Student: A methionine sits on a helix at the binding site of our target, a RidA family protein from Kordiimonas. How does the nanobody meet it?
Target: MYKTLILALSLGVATTAYAGDKVVHHSSANPNAPYTPVVQHGNTLYLSGQLGYDENRKLPEGITAQTHNIMKRIKMLVDTHGSSMKHVVKCTAFLKDVAEWGDFNKVYTQYFEPGFRPARSAVGIGGVPAGARVEVECIAAFKE
Starting nanobody: EVQLVESGGGLVQAGGSLRLSCVASGITFNDFGAAWYRQPPGNERDWVATIRGDRKHEADSVKGRFTVSRDNAKNTLYLQMNSLEPEDTATYYCWDQAFWIWGQGTLVTVSS

Tutor: The binder's Tyr37, Trp95, Trp100 and Trp102 gather around that residue, Met76, numbering each chain sequentially rather than by an antibody scheme. All structures and outcomes here are computed, with no experimental test.

Student: The binder's Ala35, in CDR1, grazes the target's Thr80. Is Ala35 to Gln a gain, a loss or neutral?

Tutor: A large predicted loss, with no reliable binding pose. Glutamine probably needs more room than this spot offers.

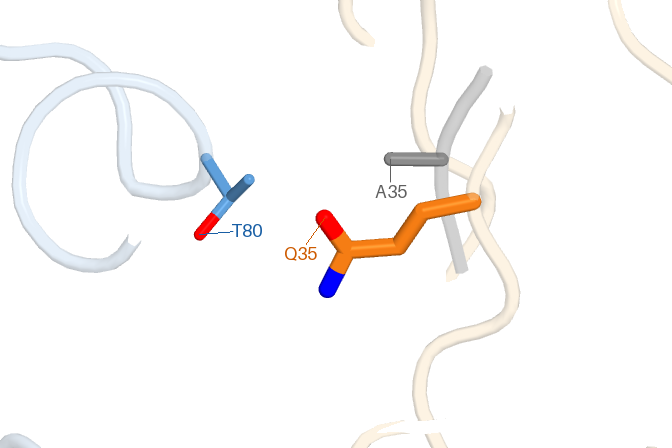
Ala35 to Gln near Thr80, with the old side chain gray, the new one orange and the target blue. In every panel, a dashed line is a polar contact in that particular model; the text counts only contacts that most of the models share.

Student: Phe32 rests on the target's Ser28 and Ala29, and CDR2's His57 on Gly82 and Glu144. True or false: changing both to Tyr boosts affinity.

Tutor: True, as predicted, making this the best design so far. Tyr32 keeps Ala29, Tyr57 adds His81, and the binder's Phe99 gains a backbone hydrogen bond to the target's Arg57. Either substitution could be responsible.

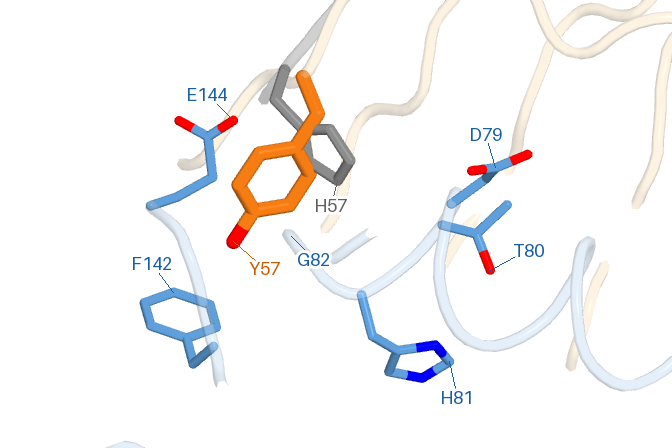
His57 to Tyr beside His81, Gly82 and Glu144.

Student: Arg52 hydrogen-bonds to the target's His81 and Thr80 backbone. Would Arg52 to Leu hurt?

Tutor: No, likely no real effect, so Arg52 stays. Leucine lies against the target's His26 and His81, perhaps making up in packing for the lost bonds.

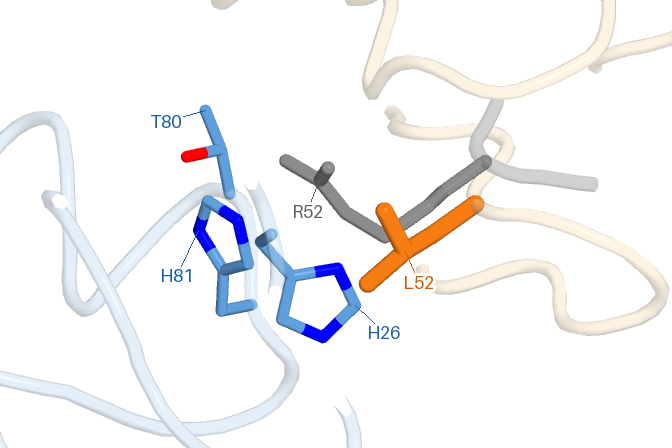
Arg52 to Leu near His26, Thr80 and His81.

Student: CDR3's Trp95 covers the target's Met76 and Thr80. How would you label Trp95 to Met?

Tutor: A heavy predicted loss, leaving no dependable pose. A flexible chain presumably cannot replace the broad ring against this helix.

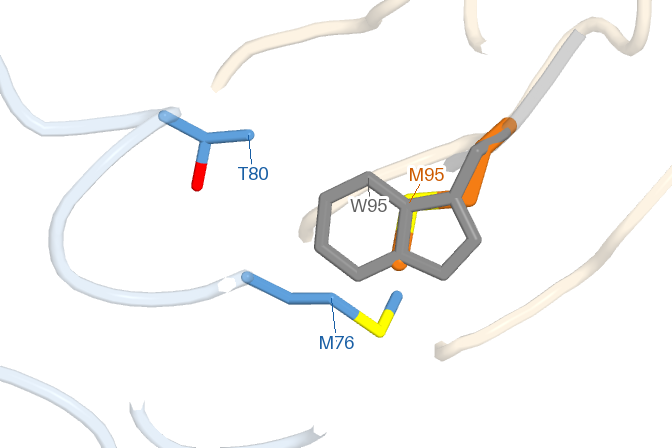
Trp95 to Met, overlaid on the earlier pose beside Met76 and Thr80.

Student: Gln97 starts out hydrogen-bonded to the target's His81. True or false: Gln97 to Leu improves binding.

Tutor: False; predicted affinity falls. Leucine touches His81, but the binder's Tyr57 no longer does. Its packing may be too limited to repay the lost bond.

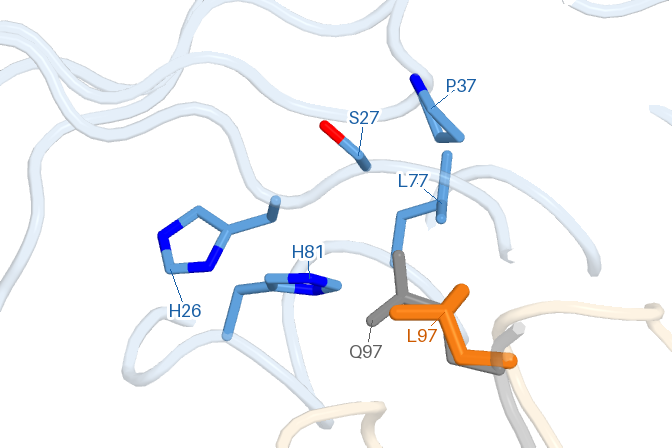
Gln97 to Leu near His26, Leu77 and His81.

Student: Ala98 touches the target's Ala29, and their backbones share a hydrogen bond. Would Ala98 to Gly hurt?

Tutor: No, it should help, and it joins the best design so far. The bond survives without the methyl contact, and glycine may let the backbones meet more comfortably.

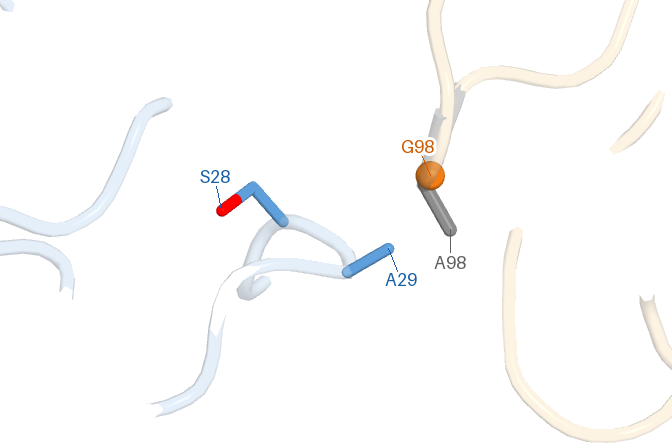
Ala98 to Gly beside Ser28 and Ala29.

Student: Gain, loss or neutral for Trp95 to Val with Gly98 to Thr, at the target's Met76–Thr80 patch and Ala29 backbone respectively?

Tutor: A large modelled loss, without a credible pose. Valine may leave the helix uncovered, and branched threonine may crowd the loop; this mutant cannot separate them.

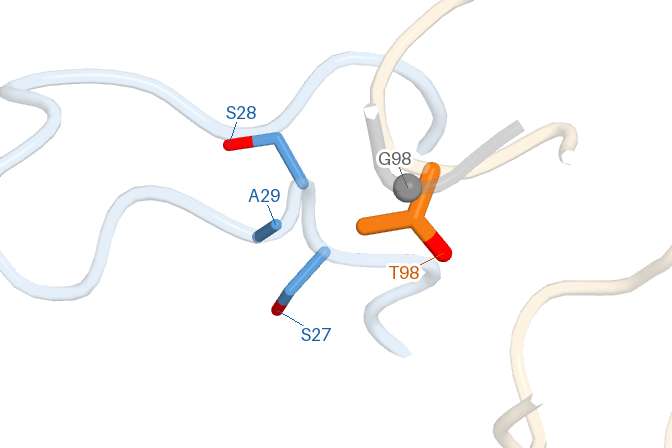
Gly98 to Thr, overlaid on the earlier pose near Ser28 and Ala29.

Student: Gln97 now only brushes the target's His26, Ser27, Pro37 and His81, while Gly98 bonds to Ala29. True or false: Gln97 to Asn with Gly98 to Pro raises affinity.

Tutor: False; it is predicted to drop sharply, with no settled pose. Proline restricts the backbone and lacks an amide hydrogen, while asparagine shortens the reach. Either could matter.

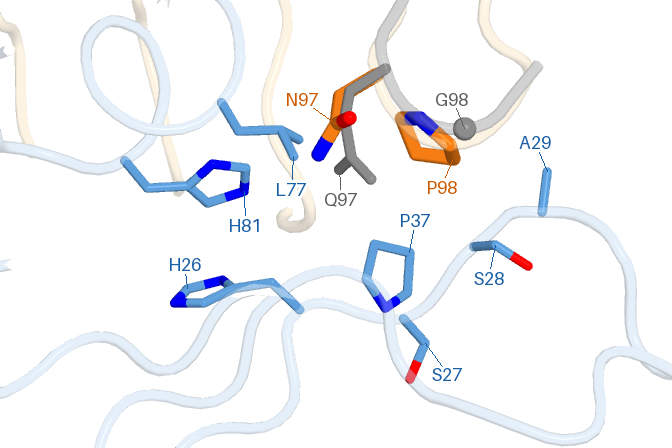
Gln97 to Asn and Gly98 to Pro near His26, Ala29 and His81.

Student: Tyr57 touches the target's Gly82, and Trp100 lies across Arg73, Met76 and Leu77. Would Tyr57 to His with Trp100 to Asn hurt?

Tutor: Yes, it's predicted to hurt badly. His57 reaches Gly82 and Phe142, but Asn100 finds no lasting partner. The binder's Phe99 and Trp102 also lose the target's Arg57 and Glu55, respectively. Losing tryptophan's surface is the likelier cause, though it isn't isolated.

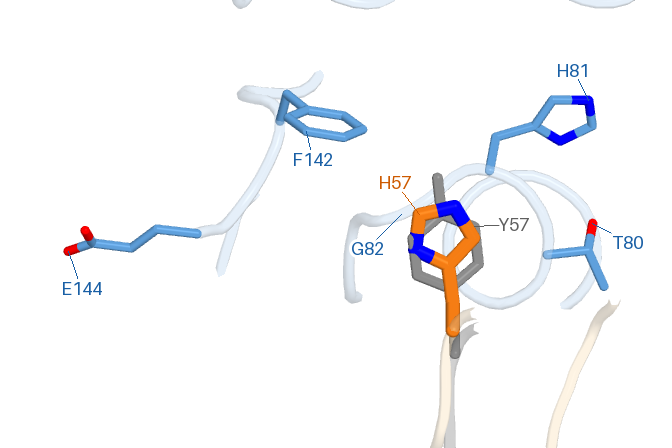
Tyr57 to His near Gly82 and Phe142.

Student: Tyr32 currently leans on the target's Ser28 and Ala29. Which label fits Tyr32 to Asp?

Tutor: Loss, and a large one in the predictions. Aspartate only skims that loop, and the binder's Glu44 loses its salt bridge to the target's Lys72. A short, charged group probably covers the loop poorly.

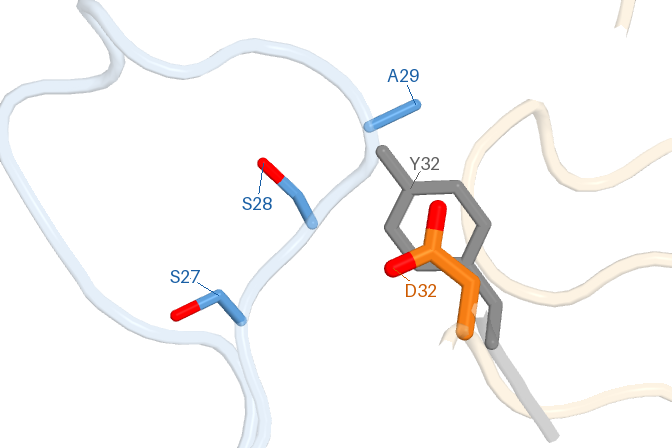
Tyr32 to Asp beside Ser27, Ser28 and Ala29.

Student: Arg52 bonds to the target's Thr80 and His81; Phe99 touches Ala29 and bonds to Arg57 through its backbone. True or false: Arg52 to Gly with Phe99 to Tyr strengthens binding.

Tutor: False; expected affinity declines. Tyr99 keeps both contacts, but Gly52 holds nothing. Despite new hydrogen bonds elsewhere, the Ser28 contact and Lys72 salt bridge disappear. Emptying position 52 may be the main cost.

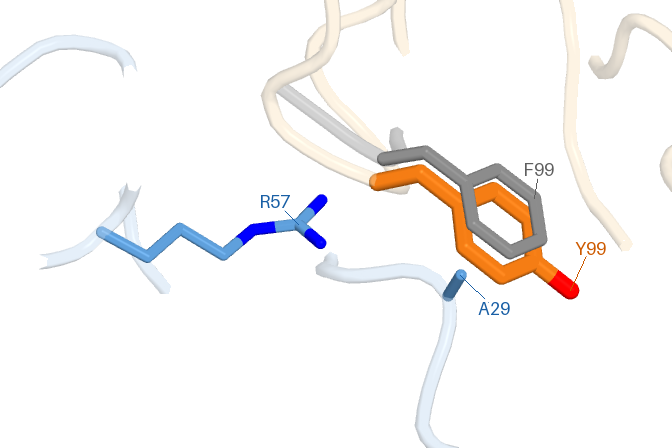
Phe99 to Tyr beside Ala29 and Arg57.

Student: With those same starting contacts, would Arg52 to Asp with Phe99 to Leu hurt?

Tutor: Yes, severely, by prediction. Yet Asp52 hydrogen-bonds to the target's His26 and His81, and Leu99 retains Ala29 and Arg57. The contacts don't explain this result.

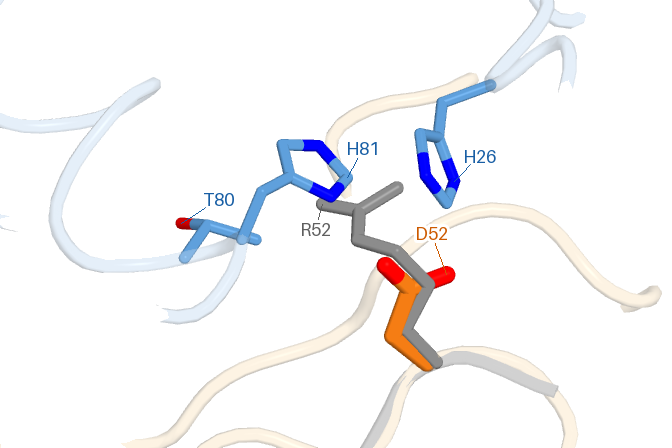
Arg52 to Asp near His26 and His81, with the old binder overlaid on the new pose.

Student: Phe99 meets the target's Ala29 and Arg57, and Trp100 covers Arg73, Met76 and Leu77. How do you label Phe99 to Asp with Trp100 to Tyr?

Tutor: A major computed loss, with no trustworthy pose. Adding charge while shrinking the neighbouring ring probably erodes this hydrophobic surface.

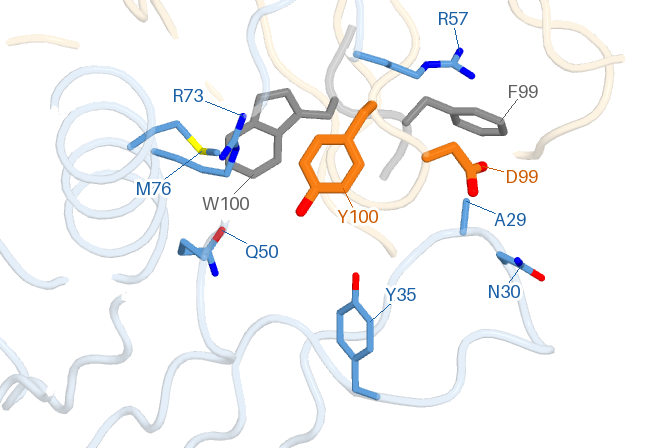
Phe99 to Asp and Trp100 to Tyr near Ala29, Arg57, Arg73 and Met76.

Student: Gly33 has no steady partner, and Gln97 grazes the target's His26, Ser27, Pro37 and His81. True or false: Gly33 to Leu with Gln97 to Phe boosts affinity.

Tutor: True, predicted affinity rises, and this becomes the best design so far. Leu33 meets Thr80 and His81, while Phe97 nestles among His26, Pro37, Leu77 and His81. The binder's Trp47 and Thr50 gain Thr80 contacts, though Arg52 loses its bonds to Thr80 and His81. Filling space with nonpolar groups plausibly explains it, but neither substitution can be credited alone.

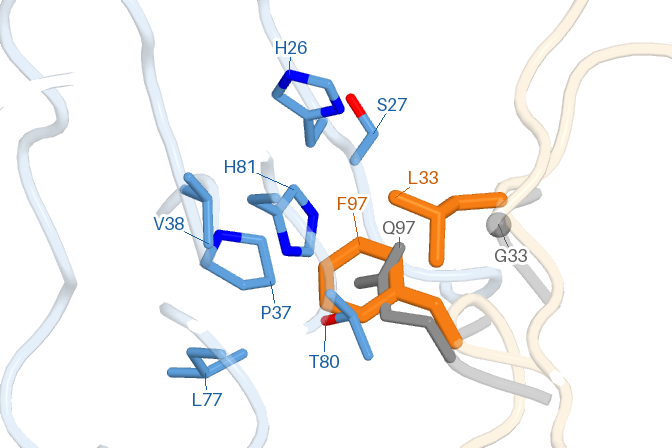
Gly33 to Leu and Gln97 to Phe among His26, Pro37, Leu77, Thr80 and His81.

Student: Gly98 still bonds to the target's Ala29 backbone. Would Gly98 to Phe hurt?

Tutor: Yes, it's expected to. The bond remains and the ring touches Ser27, Ser28 and Ala29, so extra contact isn't enough. The loop may need glycine's freedom more.

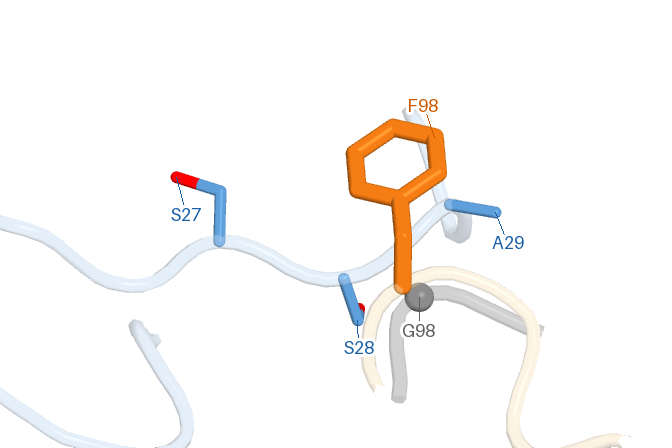
Gly98 to Phe beside Ser27, Ser28 and Ala29.

Student: Phe97 sits among the target's His26, Pro37, Leu77 and His81, and Gly98 pairs with Ala29. Gain, loss or neutral for Phe97 to Lys with Gly98 to Ala?

Tutor: A steep predicted loss, with no convincing pose. Earlier designs accommodate Ala98, so suspicion falls mainly on placing lysine's charge in a partly nonpolar hollow.

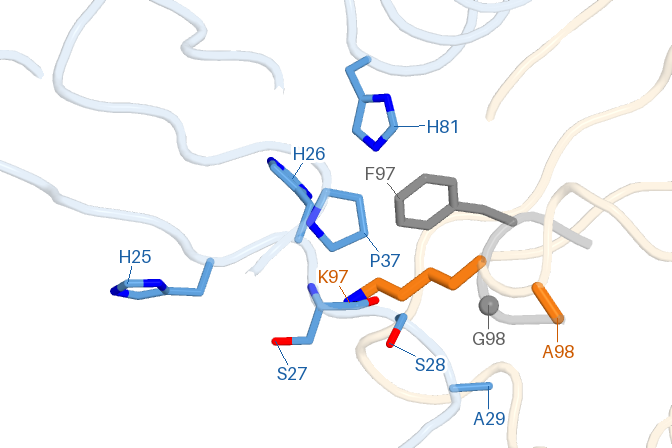
Phe97 to Lys and Gly98 to Ala near His26, Ala29, Pro37 and His81.

Student: Which design comes out best overall?

Tutor: The mutant carrying Tyr32, Leu33, Tyr57, Phe97 and Gly98. It is predicted to bind far better than the start, with a confidently modelled interface.
Final nanobody: EVQLVESGGGLVQAGGSLRLSCVASGITFNDYLAAWYRQPPGNERDWVATIRGDRKYEADSVKGRFTVSRDNAKNTLYLQMNSLEPEDTATYYCWDFGFWIWGQGTLVTVSS

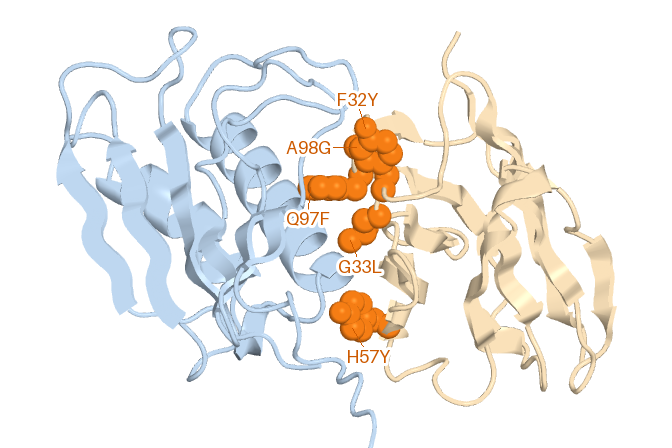
The final complex, with the target pale blue, the binder pale orange and the changed side chains as orange spheres.

Student: What does this target want from a binder?

Tutor: The predictions favor broad aromatic coverage of its helix at Met76, Leu77 and Thr80, led by the binder's Trp95 and Trp100, with Tyr37, Trp47 and Trp102 alongside. They favor Leu33 together with Phe97 around the target's His81, and glycine at binder position 98, bonded to the target's Ala29 backbone. Rings at binder positions 32, 57 and 99 are worth keeping, while 52 accepts arginine or leucine.

They argue against shrinking Trp95 or Trp100, enlarging Ala35 to glutamine, adding bulk at 98 or putting aspartate at 32. Charges at 97 and 99 also look risky, though those appear only in double mutants.